The starting design was a 73-residue helical minibinder that laid its second and third helices against the target, a GIY-YIG domain-containing protein.

Target sequence: MSRNYNYYVYIMASVSGVLYVGVTNNLIRRVEEHKNETVDGFSKKYKTHKLVYYEWFTDVNCAILREKEIKKWRREKKIYLVEKENDRWGDLNGNLIGK

Starting binder: QSIEEQIDKAMAELKELVKKAYKSGKSKKIALEYARSVRILKKMIKKSKNPEERKFLLQNMKSKLRQMKNYLQ

The two are predicted to dock like this:
């Protein structure tokens, strides 16, 4: 029996450069929640509204392991990861593919 | 270069990265999940009749390869 789940490990950024790492099964909705400040107290306080990085997974356990790995990194290493794919720090919202 | 040539190059690079994943100290599970994503994107490109969609999917395929390469570094 086939399951077709989509999981995303993602990084949000504030205007001031504060970074938030998360995992979700619905990236479009989660980005909207960040922009509406309805995720948690940290993301609300720092206004992490810009989607700057994401990785797509079909296996929830892989996504969780990757999210935990990235979350532990120092800020500099997270910045390096983002800049390898998004050196302009553009908002990636609307460029999503999650079929 | 045509989209087909770029796909062929991407799949050749994937083959080498999969070999590297089996030799790395990194999680094979995560590395092979990246590989699965590349293969799914190839299938999506082959099904698509829209040139702009095909281009977008190819960019995502290349991005997934870069993520895999960076992970295995």
């Amino acid at each position: 029996m086939s399951r077709n789940y989509n999981y995303y490990v993602y990084i949000m950024a504030s205007v001031s450069g504060v970074l938030y790492v998360g995992v979700t099964n619905n990236l479009i909705r989660r980005v909207e929640e960040h922009k509406n400040e309805t995720v948690d107290g940290f993301s609300k306080k720092y206004k992490t509204h810009k989607l700057v990085y994401y990785e797509w997974f079909t296996d929830v356990n892989c996504a969780i392991l990757r999210e935990k790995e990235i979350k532990k990194w120092r800020r500099e290493k997270k910045i390096y990861l983002v800049e390898k794919e998004n050196d302009r720090w553009g908002d990636l919202n609307g460029n999503l593919i999650g079929k | 270069q045509s989209i087909e040539e770029q796909i062929d190059k991407a799949m050749a690079e994937l083959k080498e990265l999969v070999k590297k994943a089996y030799k790395s100290g990194k999680s094979k599970k995560i590395a092979l999940e990246y590989a699965r994503s590349v293969r799914i994107l190839k299938k999506m490109i082959k099904k698509s009749k829209n040139p702009e969609e095909r281009k977008f999917l190819l960019q995502n395929m290349k991005s997934k390869l870069r993520q895999m390469k960076n992970y295995l570094q």

Helix 2 lay across the target's strand residues Glu55, Trp56 and Phe57, the loop at Thr58 and Asp59, and the helix bearing Cys62 and Arg66. Helix 3 hydrogen-bonded to the target's strand backbone and reached its Lys84 and Glu85. Structures and outcomes alike were computed, not measured in an assay. Each round made substitutions in the parent, the best binder so far, and was judged against it.

The first round made p.Ser37Asn in helix 2, where serine rested against target Trp56. The prediction was that, if tested, it should come out far ahead, and it became the parent. Asparagine also rested on Trp56, while binder Glu33 gained a hydrogen bond to the backbone of target Asp59 and binder Arg36 lost its bond to target Thr58. The larger amide may have seated the helix better, though these shifts hardly explained so large a gain.

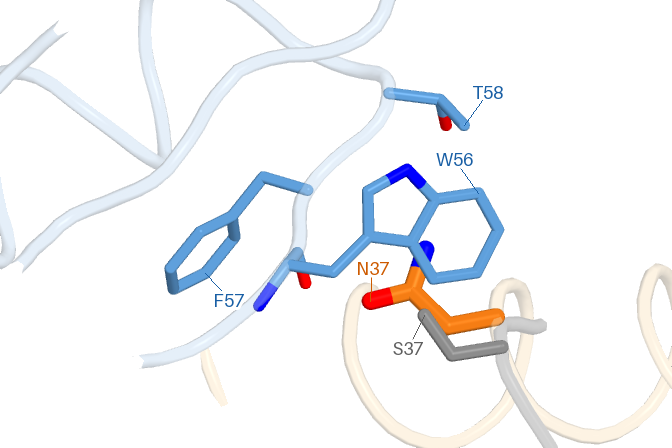
The p.Ser37Asn site with target Trp56, Phe57 and Thr58; in close-ups the old side chain is gray, the new one orange and the target's residues blue. In every panel, a dashed line is a polar contact in that particular model; the text follows the consensus of the predictions, so the two can differ.

One helical turn along, p.Leu41Ser replaced a leucine that also leaned on target Trp56. It seemed to hurt predicted binding badly. Serine scarcely reached the ring, suggesting that this broad aromatic surface needed a sizeable nonpolar cover.

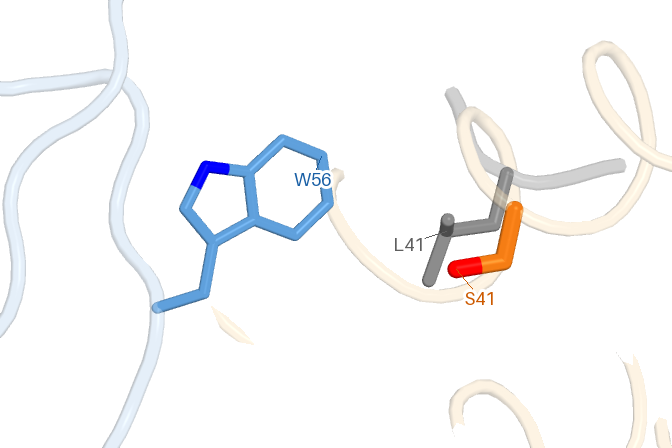
The p.Leu41Ser site with target Trp56.

Next door, p.Ile40Asn changed another neighbour of target Trp56. Carrying it, the modelled complex appeared less stable than the parent's. Asparagine only grazed the ring, so lost hydrophobic packing was again the likely cause.

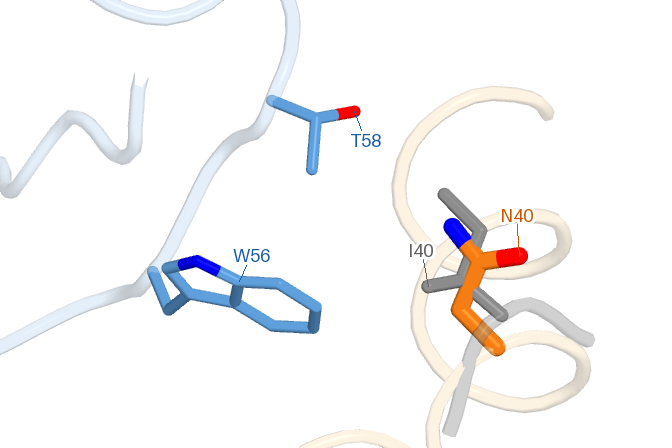
The p.Ile40Asn site with target Trp56 and Thr58.

The pair p.Leu41Arg + p.Lys64Leu altered both the leucine on target Trp56 and a helix 3 lysine that hydrogen-bonded to that residue's backbone. Binding was expected to be much weaker than the parent's. The model could not place this binder reliably, and the damage could not be apportioned between the two substitutions.

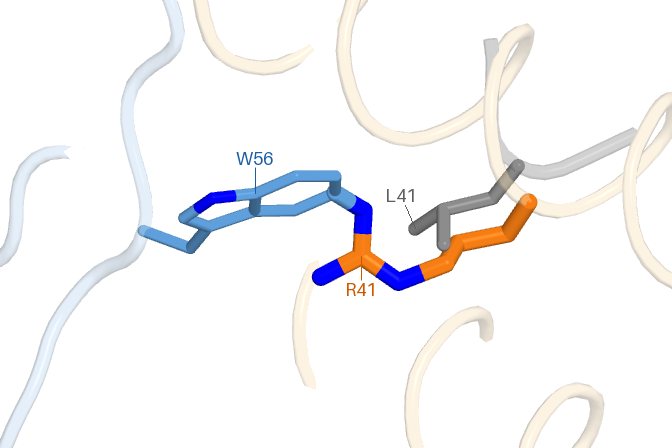
The p.Leu41Arg site with target Trp56.

In helix 1, p.Met11Leu changed a residue with no consistent hold on the target. The computed interaction was essentially unaffected, and the parent stayed. Leucine made no lasting contact either, as suited a conservative swap away from the interface.

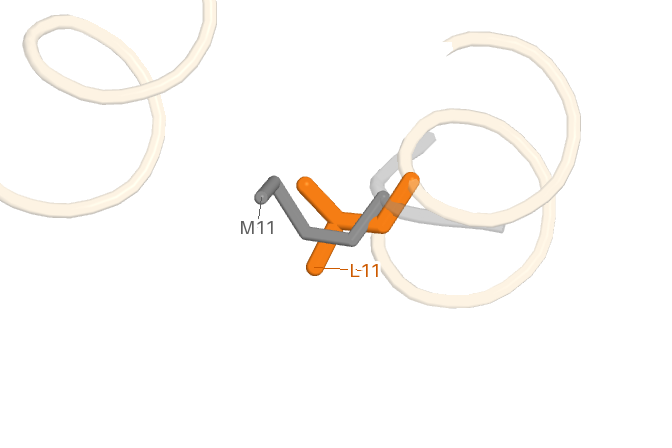
The p.Met11Leu site, with no target residue near enough to draw.

Then came p.Tyr34Trp + p.Gln73Glu. The helix 2 tyrosine hydrogen-bonded to target Glu55 and Arg66 and lay against Glu55 and Phe57, while the terminal glutamine brushed target Lys84. This variant was predicted to fall behind the parent. Tryptophan kept the packing but neither hydrogen bond; glutamate bonded to target Tyr80 and formed a salt bridge with Lys84. Those gains at the edge perhaps could not repay the losses at the centre.

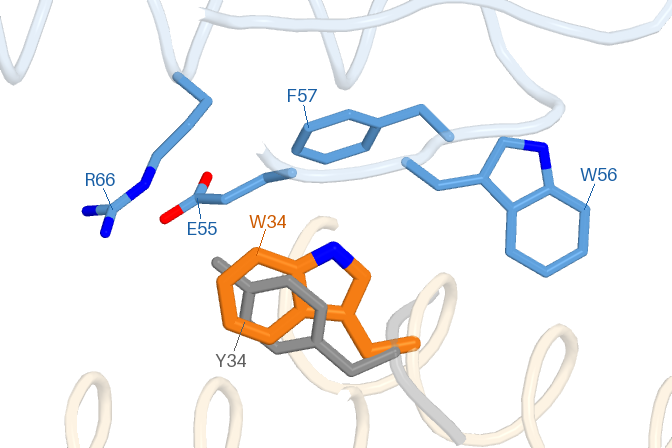
The p.Tyr34Trp site with target Glu55, Trp56, Phe57 and Arg66.

In helix 3, p.Gln67Val replaced a glutamine that bonded to the backbone of target Tyr54 and pressed against Glu55. It seemed not to matter for predicted binding and was not kept. Valine lost the bond but touched target Glu55 and Glu85, so packing could apparently stand in for it.

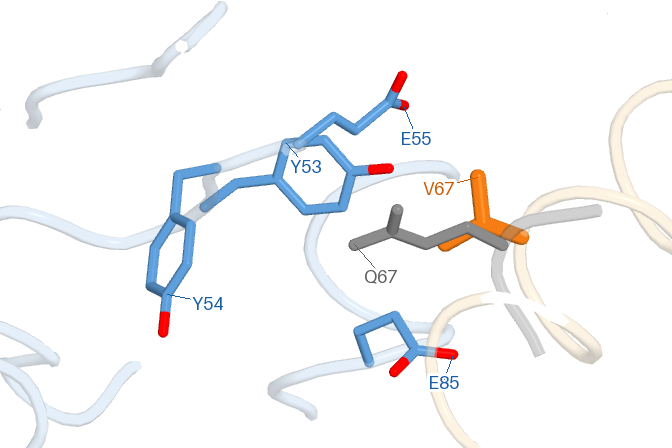
The p.Gln67Val site with target Tyr53, Tyr54, Glu55 and Glu85.

With p.Tyr34Phe + p.Ile40Arg, the tyrosine bridging target Glu55 and Arg66 changed along with the isoleucine on target Trp56. The modelled complex appeared less stable. Phenylalanine, lacking the hydroxyl, kept only the contact with target Phe57. Arginine lay against target Trp56 and Thr58, and binder Asn37 gained hydrogen bonds to both. The missing hydroxyl was a plausible cause, but the arginine could have contributed.

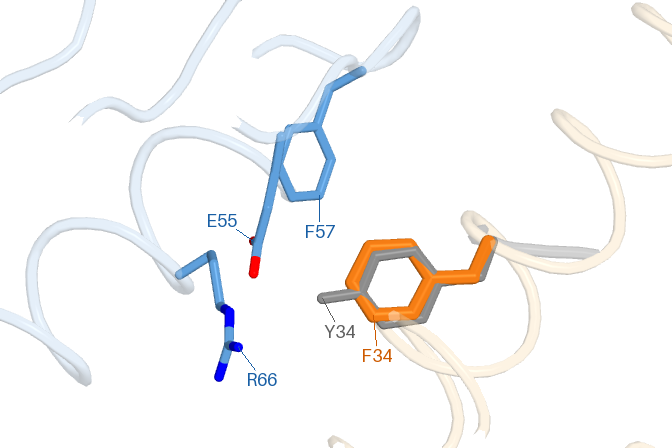
The p.Tyr34Phe site with target Glu55, Phe57 and Arg66.

The substitution p.Gln67Asn shortened the side chain that reached target Tyr54 and Glu55. Expected binding was far weaker than the parent's, and no trustworthy placement emerged. Since valine had been tolerated, length alone was an unlikely explanation. A short polar group may have supplied neither glutamine's reach nor valine's nonpolar packing.

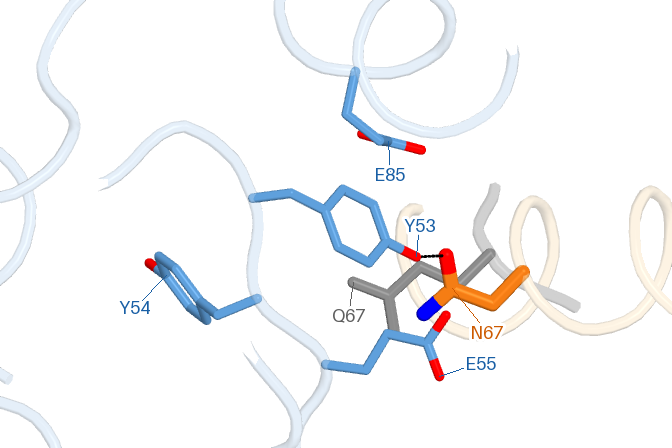
The p.Gln67Asn site with target Tyr53, Tyr54, Glu55 and Glu85.

In p.Lys29Met + p.Ser63Thr, the helix 2 lysine had been resting on target Cys62 and Leu65, and the helix 3 serine only skimmed target Glu85. The computed interaction was favoured, and the pair was carried forward. Methionine settled against target Asn61 and Cys62, while threonine stayed as marginal as serine. An uncharged chain may have suited this largely nonpolar patch, though neither substitution was tried alone.

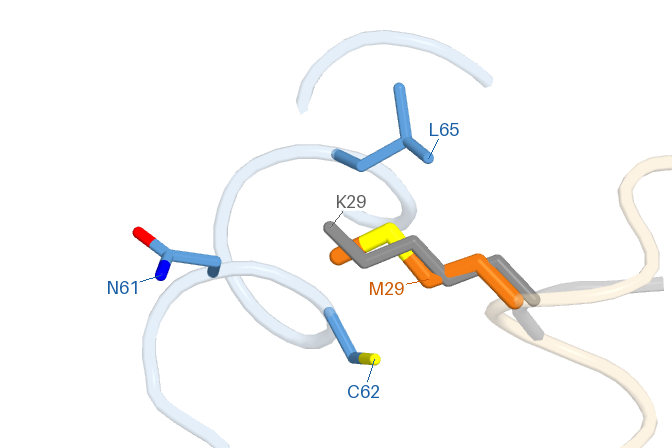
The p.Lys29Met site with target Asn61, Cys62 and Leu65.

The round with p.Asn37Gln + p.Asn70Tyr enlarged one asparagine on target Trp56 and another, in helix 3, lightly touching target Tyr80, Leu81 and Lys84. The prediction put it far behind the parent. Glutamine stayed on Trp56 and bonded to its backbone, and tyrosine lay against Tyr80 and Leu81, but binder Glu33 lost its backbone bond to target Asp59. Either larger residue might have nudged the binder out of position; more contacts did not mean a better fit.

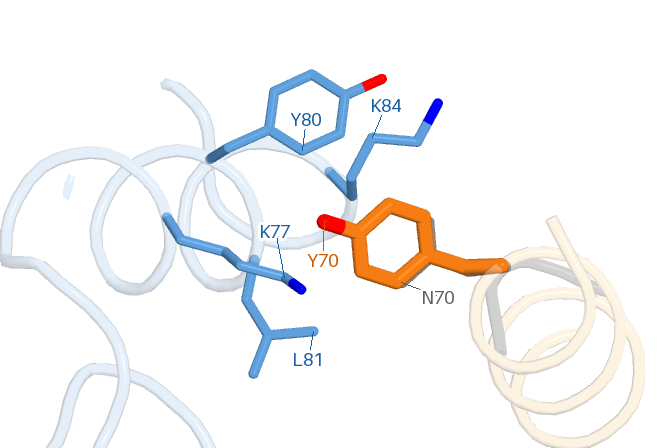
The p.Asn70Tyr site with target Lys77, Tyr80, Leu81 and Lys84.

Next, p.Ile30Val + p.Tyr34Ile changed a helix 2 isoleucine lying on target Leu65 and Arg66, together with the tyrosine bonded to target Glu55 and Arg66. The pair seemed to hurt predicted binding severely. The model found no dependable arrangement, possibly because two adjacent turns lost bulk at once and isoleucine offered no hydrogen-bonding group.

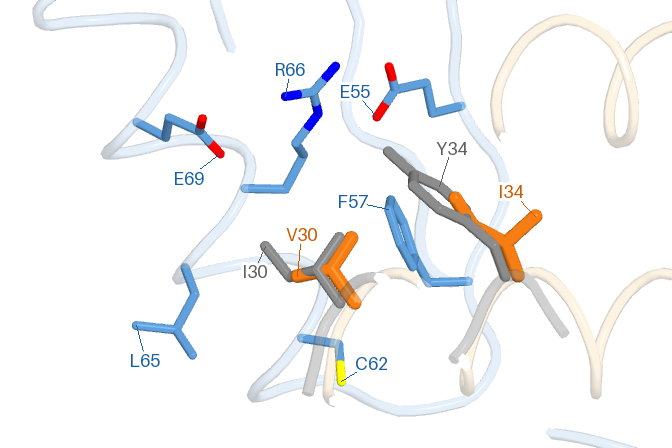
The p.Ile30Val + p.Tyr34Ile sites with target Glu55, Phe57, Cys62, Leu65, Arg66 and Glu69.

The substitution p.Lys64Ile replaced the lysine bonded to the backbone of target Trp56. Carrying it, the modelled complex appeared less stable. Isoleucine touched Trp56 but could not make that bond, and binder Tyr34 slipped off target Phe57. These losses seemed to outweigh new hydrogen bonds from binder Asn37 to target Trp56 and Thr58.

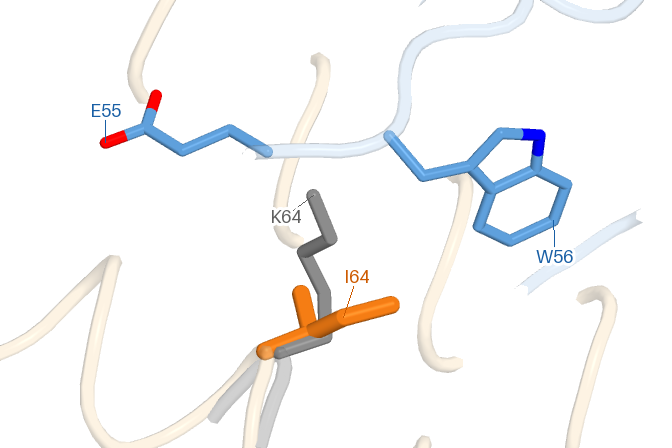
The p.Lys64Ile site with target Glu55 and Trp56.

On its own, p.Tyr34His changed the ring that lay on target Phe57 and linked Glu55 with Arg66. Binding was expected to be much weaker. Histidine still met Phe57 but made neither hydrogen bond, probably because it was too short. This isolated the position and supported the view that tyrosine's reach and hydroxyl mattered.

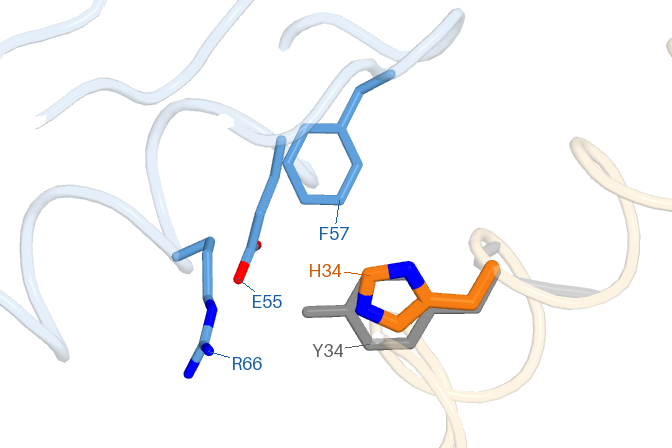
The p.Tyr34His site with target Glu55, Phe57 and Arg66.

The round with p.Ile30Met returned to the isoleucine on target Leu65 and Arg66. The computed interaction was favoured, and this variant became the parent. Methionine kept contact with target Arg66 and traded Leu65 for Phe57 and Cys62. Its longer, unbranched chain probably fitted further into the space between the target's strand and helix.

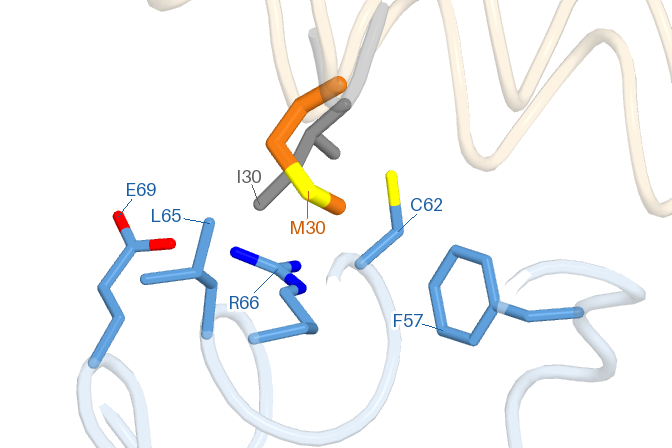
The p.Ile30Met site with target Phe57, Cys62, Leu65, Arg66 and Glu69.

The pair p.Tyr34Trp + p.Asn37Ser replaced the tyrosine bonded to target Glu55 and Arg66 and the asparagine on target Trp56. It was predicted to come out far behind the parent. Tryptophan held no stable contact, although serine still touched Trp56. Both substitutions probably contributed, since one removed the tyrosine's bonds and the other undid an earlier gain.

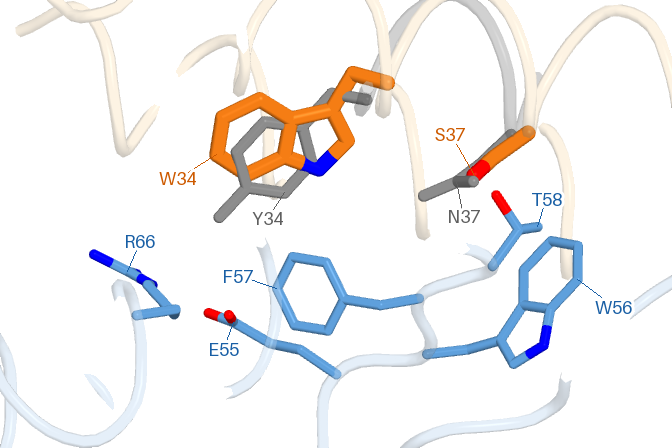
The p.Tyr34Trp + p.Asn37Ser sites with target Glu55, Trp56, Phe57, Thr58 and Arg66.

Made alone, p.Lys64Leu replaced a lysine that by then both lay against target Trp56 and bonded to its backbone. It seemed to hurt predicted binding. Leucine kept only the packing, and binder Tyr34 lost its hold on target Phe57 and Arg66. As with isoleucine, a nonpolar chain apparently could not substitute for the lysine's hydrogen bond.

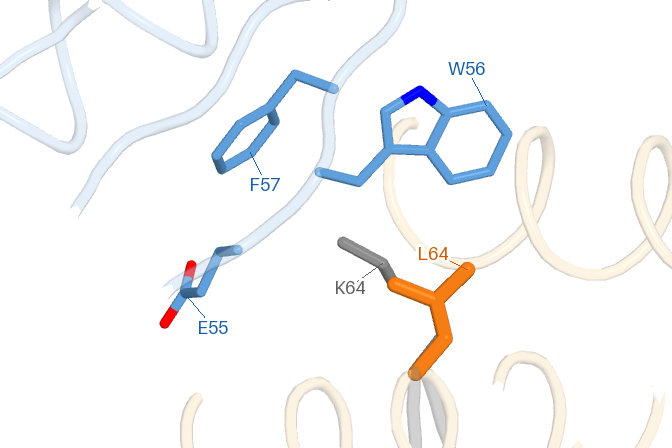
The p.Lys64Leu site with target Glu55, Trp56 and Phe57.

The substitution p.Asn70Ile changed the asparagine grazing target Tyr80, Leu81 and Lys84. The modelled complex appeared as stable as the parent's, and the parent stayed. Isoleucine rested on Lys84 and binder Gln73 bonded to target Tyr80, but these peripheral contacts seemed to add little.

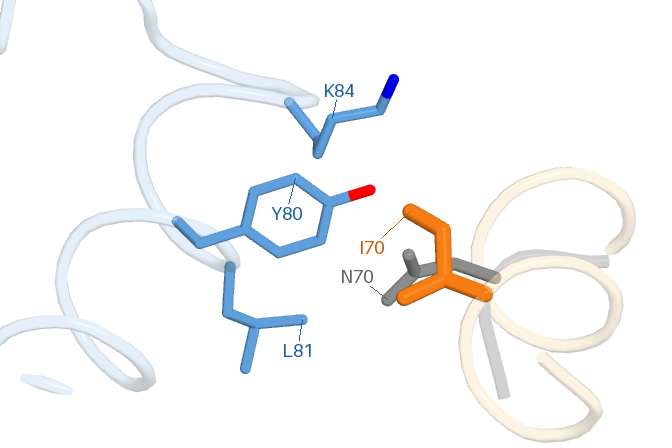
The p.Asn70Ile site with target Tyr80, Leu81 and Lys84.

The best design overall carried p.Lys29Met + p.Ile30Met + p.Ser37Asn + p.Ser63Thr. Its interface was modelled with confidence, and its predicted binding was far better than that of the start.

Final binder: QSIEEQIDKAMAELKELVKKAYKSGKSKMMALEYARNVRILKKMIKKSKNPEERKFLLQNMKTKLRQMKNYLQ

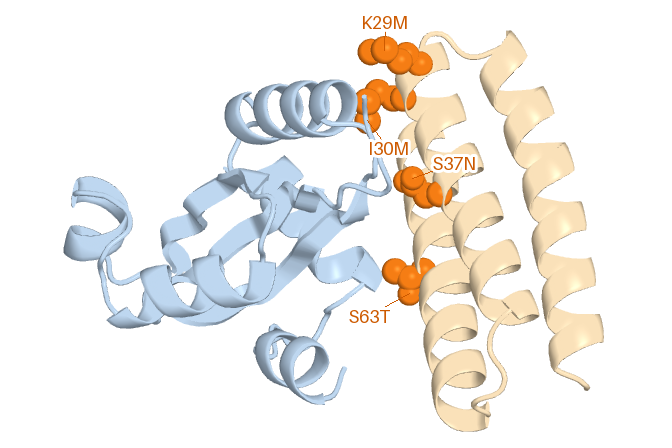
The whole final complex, with the target pale blue, the binder pale orange and side chains differing from the start as orange spheres.

The predictions favoured a binder built around target Trp56, with hydrophobic Ile40 and Leu41 covering it, Asn37 alongside and Lys64 bonding to its backbone. They favoured Tyr34 bridging target Glu55 and Arg66, and a flexible nonpolar Met30 reaching target Phe57 and Cys62. Binder Met29 added packing nearby, though its benefit was seen only together with Thr63. Binder Glu33 held the target's loop at Thr58 and Asp59, and binder Arg66 paired with target Glu85, but neither was varied.

Binder position 67 accepted glutamine or valine, and extra contacts from positions 70 and 73 brought no evident gain. The predictions counselled against small polar residues at binder positions 40 and 41, asparagine at 67, trading Lys64 for a purely nonpolar chain, and replacing Tyr34, even with another aromatic ring.